# Design review: a minibinder for a Lipacirellula parvula protein

The starting design is an 88-residue minibinder that sets its strands and loops against a carboxypeptidase regulatory-like domain-containing protein from Lipacirellula parvula. None of these binders has been made or tested; all structures and binding effects are predictions.

Target: MLEALAAADGIMQQVSQRLRLAHLLILSSALAGCGPAGPTKYPVQGQVTFKGEPIVKGTMTLIPDSPAGRTATAPIADGKYSAELTEGSWTVNVQAVRETGPVIPALGEAPREQFIPAKYNRESTLKISVPSDEPEHNFALEP

Starting design: MKIKITDIVEQENYKFVTANLYDDDGNLIAKVEALFPNNPDDDNQQIPVGKAYRDKDDPSKVYFFYDGGFGADEEYIKLLDEAIKEVE

This is the structural model for those sequences.
């Protein structure tokens, strides 16, 4: 799983980190400019609510059920998301934050916690399959 | 710093790990939620962190600042990865 993250000296990285991996990501953009090298992607969109209210700010993480696919992410803004997914079945994780109190003067910002229940992220059974005849894939989440 | 894994949820296509991070005095300083795709070539991970702030005047008050998947320190990722390997 995480052998790429196995050790800091192993060049691992967190990806991210930084790296945003800018250097590790160079891999493809320099080449060919793409052509039709990648698989077809299908647009997917919809609305996400929690207790009937649009999720103002969150993240949808989509993990392909295929062992060869790559995870995708999409921001949730004002209850809406959009993504482009390759063909197949995808597990959906939803996370969102909300402020839990007033601004703390010493820090100049308000505290905030993730509030979406585990059944919609770490234990998720939410799915999207593409291609689909559905015009939108909506998620009405409950406590 | 020490990390203590609180849960590992294995799904068909990913592993989700939650953990608490403590300083050397045993104070909680972060809550970590990490999703690791099973595909080893998938480098699109998200590791949200809820960093803790303990009020200096009232140590019973702890506030969390959840960053939503970015900003995890490289040190936290390393500690988490080592802790997972010891469990597996």
């Amino acid at each position: 799983m995480l052998e790429a993250l196995a050790a800091a000296d192993g060049i691992m990285q967190q990806v991210s980190q930084r790296l945003r991996l800018a250097h590790l990501l160079i891999l493809s953009s320099a080449l060919a400019g793409c052509g039709p090298a990648g698989p077809t992607k299908y647009p997917v969109q919809g609305q996400v609510t929690f207790k009937g209210e649009p999720i103002v700010k969150g993240t949808m993480t989509l993990i392909p059920d295929s062992p060869a696919g790559r995870t995708a992410t999409a921001p949730i803004a004002d209850g809406k998301y959009s993504a482009e997914l390759t063909e197949g079945s995808w597990t959906v994780n939803v996370q969102a934050v909300r402020e839990t109190g007033p601004v703390i003067p010493a820090l100049g910002e308000a505290p905030r916690e993730q509030f979406i229940p585990a059944k919609y992220n770490r234990e998720s059974t939410l799915k999207i399959s593409v291609p689909s005849d559905e015009p939108e894939h909506n998620f009405a989440l409950e406590p | 710093m020490k990390i203590k894994i609180t849960d590992i949820v294995e799904q068909e296509n990913y592993k989700f790990v939650t953990a608490n991070l403590y300083d050397d005095d045993g104070n909680l300083i972060a809550k970590v939620e990490a999703l690791f795709p099973n595909n080893p070539d998938d480098d699109n991970q998200q590791i949200p962190v809820g960093k803790a702030y303990r009020d200096k005047d009232d140590p019973s008050k702890v506030y969390f600042f959840y960053d939503g998947g970015f900003g995890a320190d490289e040190e936290y990722i390393k500690l988490l990865d080592e802790a997972i390997k010891e469990v597996e």

The binder's fifth strand pairs with the backbone of target Arg112, while binder Phe65 lies against the target loop running from Ile104 to Pro111. Binder Asn13, Tyr14 and Leu35 gather around target Ile63, and a binder loop from Asn39 to Asn44 follows target Pro67 through Thr71. Each round changes the best design so far, called the parent.

## Round 1: P37W and Q45F

Binder Pro37, in the third strand, grazes target Thr71, and binder loop residue Gln45 has no lasting contact. Against the parent, the P37W/Q45F variant is predicted to bind far more weakly.

No reliable pose emerges. The added aromatic bulk may be hard to accommodate, but neither change can be blamed individually.

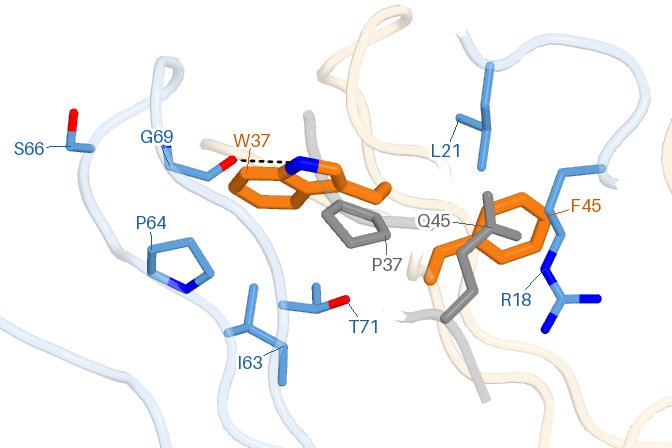
P37W and Q45F near target Ile63, Pro64 and Thr71, with old side chains gray, new ones orange and target residues blue. Here and below, any dashes link polar atoms that lie close in one sampled model; some don't hold up in repeat predictions, and the text doesn't count them.

## Round 2: N13R

Binder loop residue Asn13 hydrogen-bonds to target Asp65 and Thr91 and to the target backbone at Ile63 and Pro64. Taken alone, N13R is expected to loosen binding greatly.

The complex cannot be modelled with confidence. Arginine is probably too long for a niche that a short amide fits.

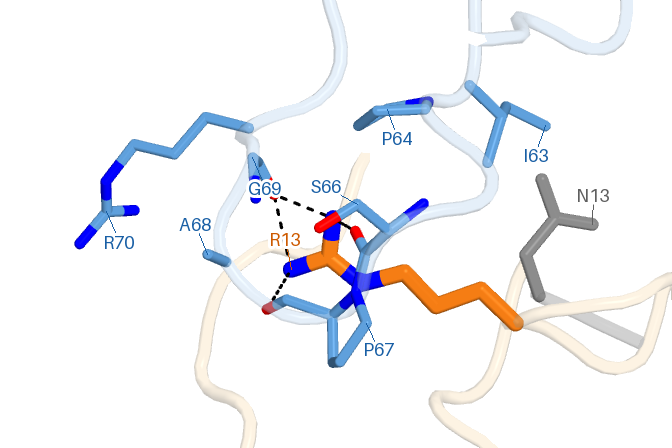
N13R beside target Ile63, Pro64 and Ser66 through Arg70.

## Round 3: Q11L

In the same binder loop, Gln11 hydrogen-bonds to the backbone of target Arg122 and Ser124. With Q11L, computed affinity declines.

Leucine only brushes target Arg122, the binder shifts, and its Asn13 loses hold of target Ile63 and Thr91. A side chain unable to hydrogen-bond likely leaves this loop poorly anchored.

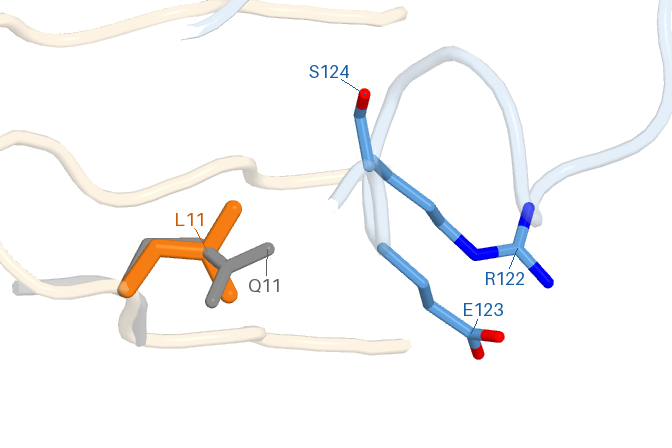
Q11L with target Arg122, Glu123 and Ser124.

## Round 4: Y14P, Q46H and K78S

Binder Tyr14, in the second strand, rests on target Ile63 and hydrogen-bonds to target Asn93 and the Asn121 backbone. Binder loop residue Gln46 touches target Thr73, while Lys78 in the binder's helix has no stable contact. The combined effect on predicted binding is strongly unfavorable.

There is no dependable pose. Proline is a plausible cause, since it removes the ring and disrupts strands, but it is not tried alone.

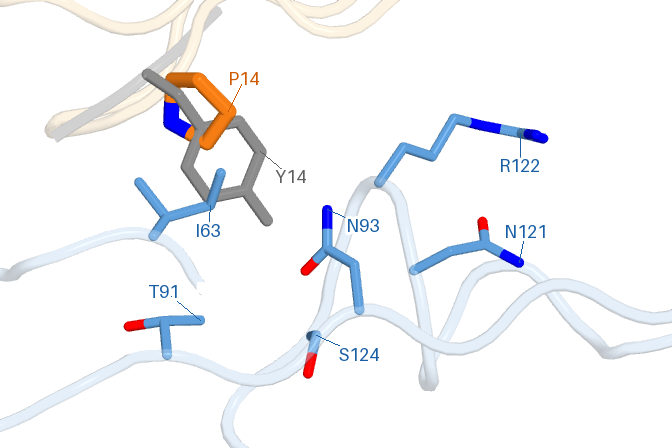
Y14P among target Ile63, Asn93, Asn121 and Arg122.

## Round 5: D42E

Binder loop residue Asp42 sits against target Arg70 and Thr71, hydrogen-bonding to the threonine's backbone and side chain. What D42E does to predicted binding is reduce it.

Glutamate finds no lasting partner, the pose moves, and binder Asn39 lets go of target Ala68. The charge is unchanged, so the extra length is the likely problem.

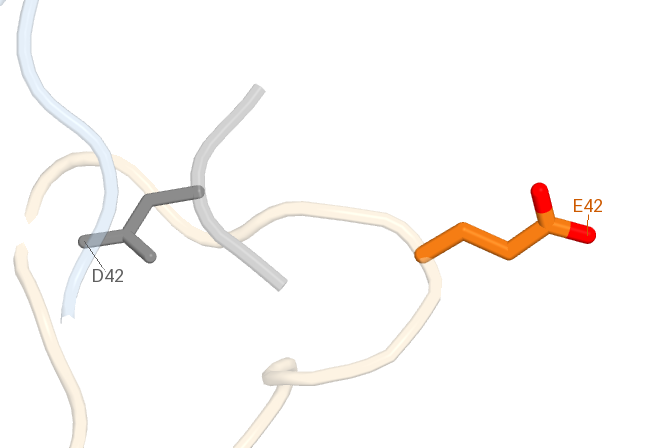
D42E, with the old binder superimposed on the new pose.

## Round 6: N13K, F36I and I77N

Binder Asn13 supplies the hydrogen bonds around target Pro64, whereas binder Phe36 (third strand) and Ile77 (helix) have no persistent contact. Set against the parent, the variant has far inferior predicted binding.

No trustworthy pose results. Lysine may misfit as arginine seems to, though the other changes could disturb the binder's own fold.

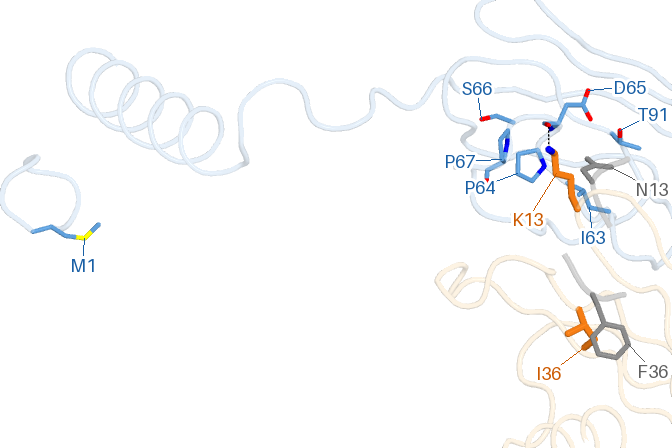
N13K and F36I with target Ile63 through Pro67 and Thr91.

## Round 7: D41E and Q45R

Binder loop residue Asp41 hydrogen-bonds through its backbone to target Arg70, and binder Gln45 has no regular partner. Against the parent, the D41E/Q45R variant is predicted to bind more tightly, and both changes are carried forward.

Binder Glu41 keeps the backbone bond, and Arg45 makes no lasting contact. Binder Leu35 gains target Thr61, while binder Gln11 loses target Ser124. These contacts do not clearly explain the gain or assign it to either change.

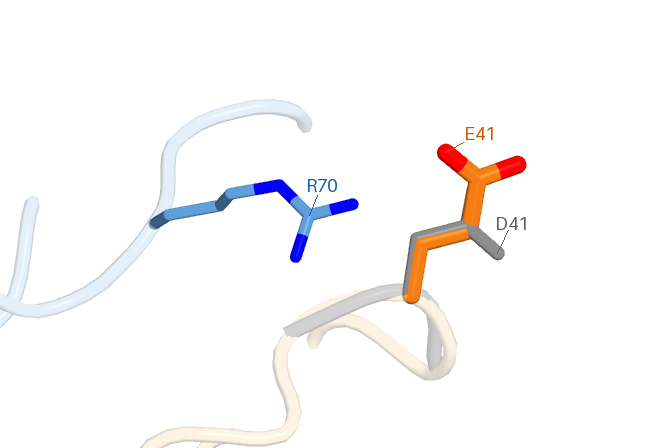
D41E next to target Arg70.

## Round 8: D42H and Y53L

Binder Asp42 holds target Thr71, and binder Tyr53, in the fourth strand, covers target Ile104 and Leu107. Taken together, D42H and Y53L are expected to weaken binding sharply.

Histidine gives up target Thr71 for the Gly69 backbone, and leucine reaches only target Leu107. The binder shifts, and its Asn13 loses bonds to target Ile63 and Asp65. Losses at either changed site could contribute.

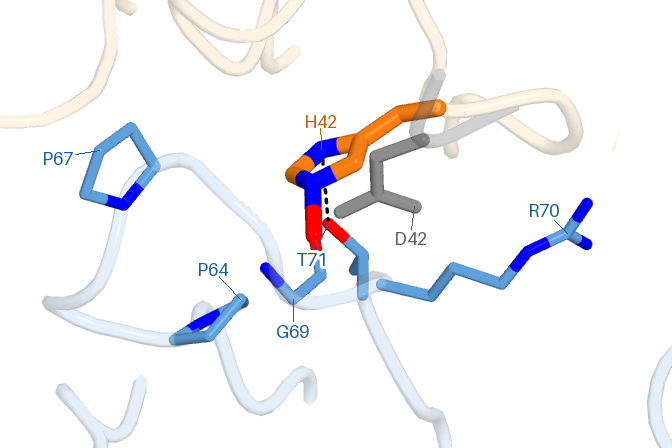
D42H near target Gly69, Arg70 and Thr71, with the old binder overlaid on the new pose.

## Round 9: D42S

This change shortens binder Asp42, the partner of target Arg70 and Thr71, and removes its charge. In silico, affinity falls relative to the parent.

Serine keeps only the bond to the target Thr71 backbone. Alongside D42E, this suggests that the site needs aspartate's particular reach and shape.

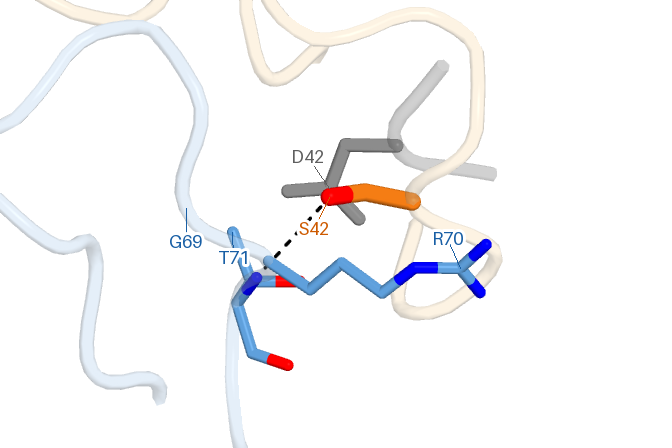
D42S with target Gly69, Arg70 and Thr71.

## Round 10: P48L

Binder Pro48, in the fourth strand, scarcely reaches target Gln95. The predicted effect of P48L is favorable for binding, and it joins the parent.

Leucine settles against target Val97 and Gln114, although binder Gln46 loses target Thr61 and Thr73. Better nonpolar packing probably helps, and restoring a backbone NH may also suit the strand.

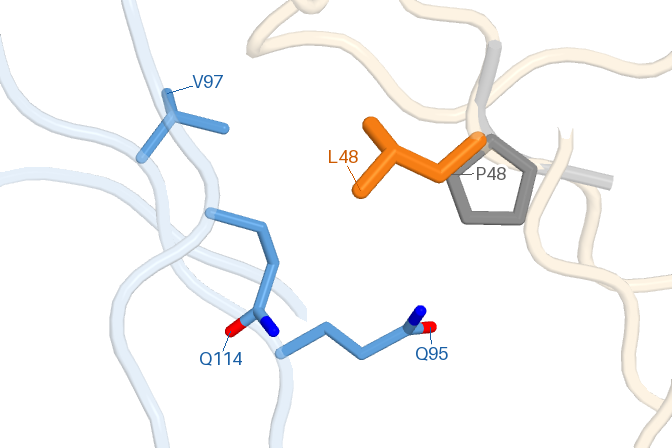
P48L with target Gln95, Val97 and Gln114.

## Round 11: Y66F and D67E

In the binder's fifth strand, Tyr66 bonds through its backbone to target Arg112 and leans on target Arg112 and Glu113. Binder Asp67 skims target Val97. What the pair does to predicted binding is essentially nothing, so the parent stays.

Phenylalanine preserves the tyrosine's contacts, suggesting a dispensable hydroxyl. Glutamate only grazes target Arg112.

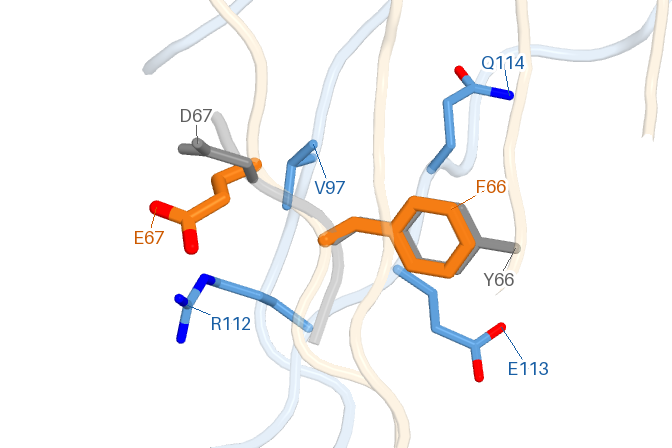
Y66F and D67E beside target Val97, Arg112, Glu113 and Gln114.

## Round 12: N39V

Binder loop residue Asn39 hydrogen-bonds to the target backbone at Pro67, Ala68 and Gly69. Set against the parent, N39V is about equal in modelled binding and is not kept.

Valine nestles against target Pro64 and Pro67, and binder Tyr14 gains target Arg122. The new contacts may offset the lost hydrogen bonds.

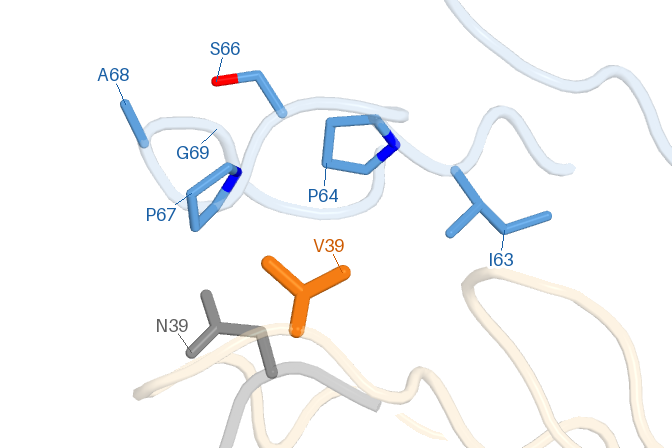
N39V near target Pro64, Pro67, Ala68 and Gly69.

## Round 13: G69N

Binder Gly69, in a loop after the fifth strand, lightly touches target Lys57. The G69N variant and the parent are predicted to bind about the same, so glycine stays.

Asparagine finds no stable partner, and contacts gained and lost elsewhere appear to balance.

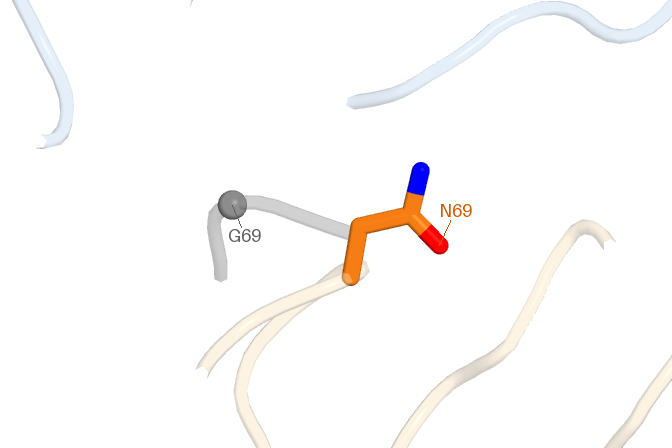
G69N, with the old binder laid over the new pose.

## Round 14: F16H, F65W and D67E

Binder Phe16, in the second strand, contacts target Gln95, Asn121 and Arg122. Binder Phe65 spans target Ile104, Leu107 and Glu109 through Arg112, while binder Asp67 is marginal. Taken together, the changes are expected to make binding much weaker.

Histidine retains only target Arg122, and glutamate has no lasting contact. Tryptophan bonds to the target Ala110 backbone but loses Ile104 and Leu107. Reduced packing at either aromatic site may be responsible.

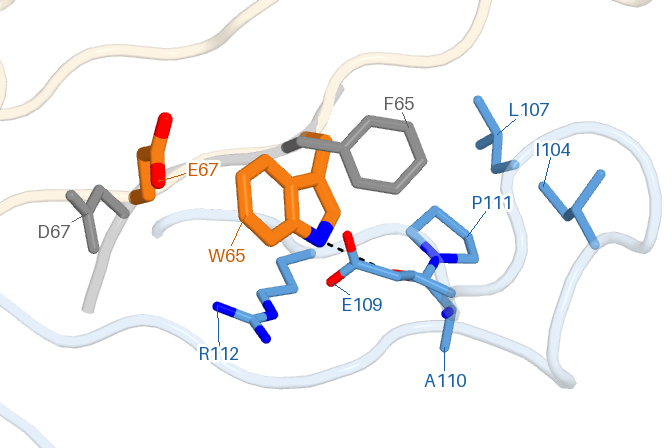
F65W and D67E with target Ile104, Leu107 and Glu109 through Arg112.

## Round 15: D43Q and L48H

Binder loop residue Asp43 forms a salt bridge with target Arg70, and binder Leu48 meets target Val97 and Gln114. In silico, the variant's affinity is on par with the parent's, and neither change is kept.

Glutamine loses the bridge, but binder Glu41 takes it up, which may compensate. Histidine rests on target Gln95 in place of leucine's partners.

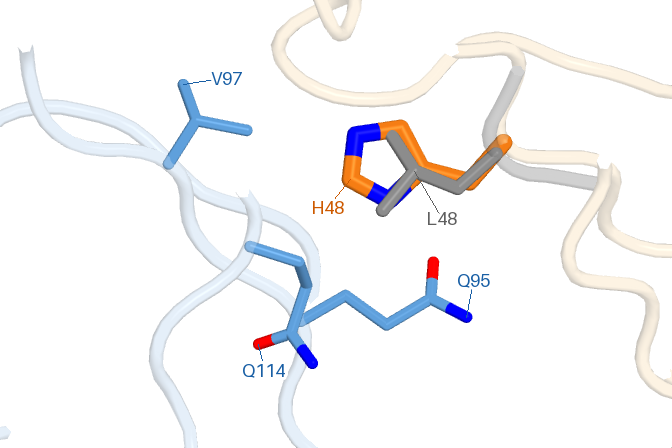
L48H with target Gln95, Val97 and Gln114.

## Round 16: F16R, Q46S and G68L

Binder Phe16 lies against target Gln95, Asn121 and Arg122, and binder Gln46 now touches target Thr59. Binder Gly68, in the fifth strand, just brushes target Lys57, Thr59 and Val97. The combined effect on predicted binding is favorable, and all three changes are carried forward.

Arginine hydrogen-bonds to target Asn93 while staying against target Arg122. Serine bonds to target Thr61, and leucine covers target Gly58, Gln95 and Val97. The new bonds and packing plausibly outweigh binder Asn13's lost contact with target Ile63, but no single change can be credited.

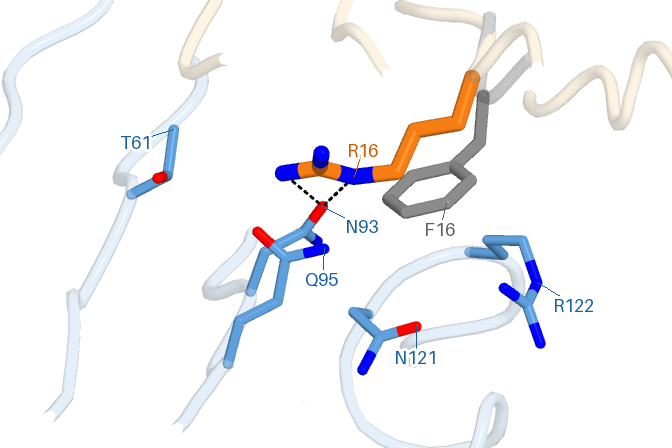
F16R among target Thr61, Asn93, Gln95, Asn121 and Arg122.

## Round 17: N13I, E33D and D42Y

Binder Asn13 now bonds to the target Pro64 backbone and touches target Asp65. Binder Glu33, in the third strand, bonds to target Gln95 and rests on target Arg122, while binder Asp42 still holds target Thr71. What these changes do to predicted binding is reduce it greatly.

Isoleucine lies along target Ile63 through Asp65 without hydrogen bonding. Aspartate keeps target Gln95 but loses Arg122, and tyrosine leaves target Thr71 for Ala68. Losing the short polar anchors would fit earlier rounds, though the effects cannot be separated.

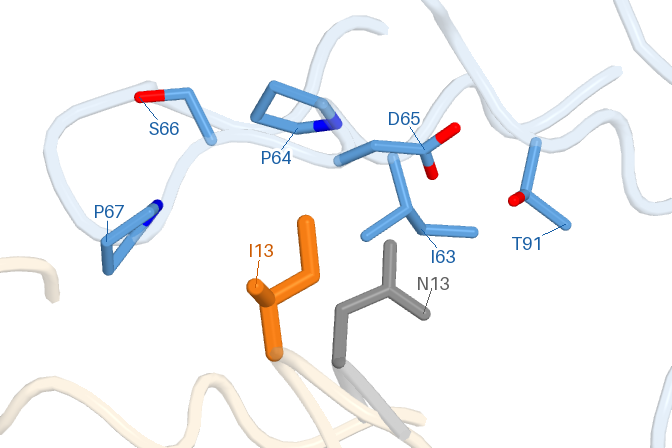
N13I beside target Ile63 through Pro67 and Thr91.

## The design with F16R, D41E, Q45R, Q46S, P48L and G68L

The best design comes from round 16. It is predicted to bind far better than the start, with a confidently modelled interface.

Final design: MKIKITDIVEQENYKRVTANLYDDDGNLIAKVEALFPNNPEDDNRSILVGKAYRDKDDPSKVYFFYDLGFGADEEYIKLLDEAIKEVE

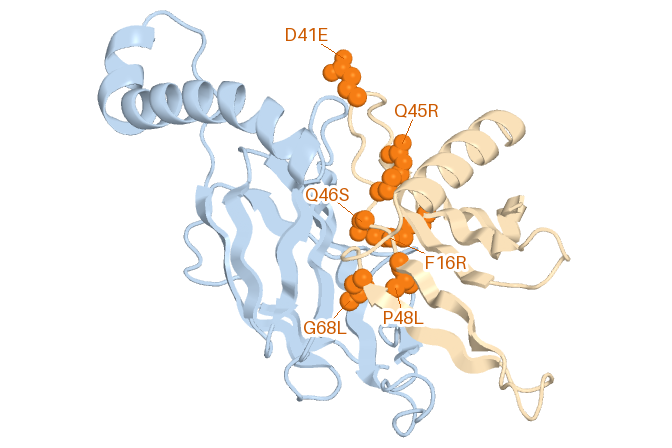
The final complex, with the target pale blue, the binder pale orange and side chains that differ from the start as orange spheres.

## What this target wants

The predictions favor a binder strand paired with target Arg112, with binder Tyr53, Tyr63 and Phe65 covering the nonpolar patch at target Ile104, Leu107 and Pro111. Binder Tyr14 and Leu35 cover target Ile63. The clearest preferences, each supported by single changes, are for precisely sized polar residues in the binder's loops: glutamine at 11, asparagine at 13 and aspartate at 42.

Leucine at binder position 48 is favored over proline. Binder Arg16, Ser46 and Leu68 are supported only as a group, as are Glu41 and Arg45. Binder positions 39, 43, 66, 67 and 69 appear more tolerant.

The predictions argue against long basic residues at binder position 13, leucine at 11 and resizing Asp42. On the less direct evidence of combined changes, they also discourage proline at binder position 14, paired aromatics at 37 and 45, and replacing Tyr53 or Phe65.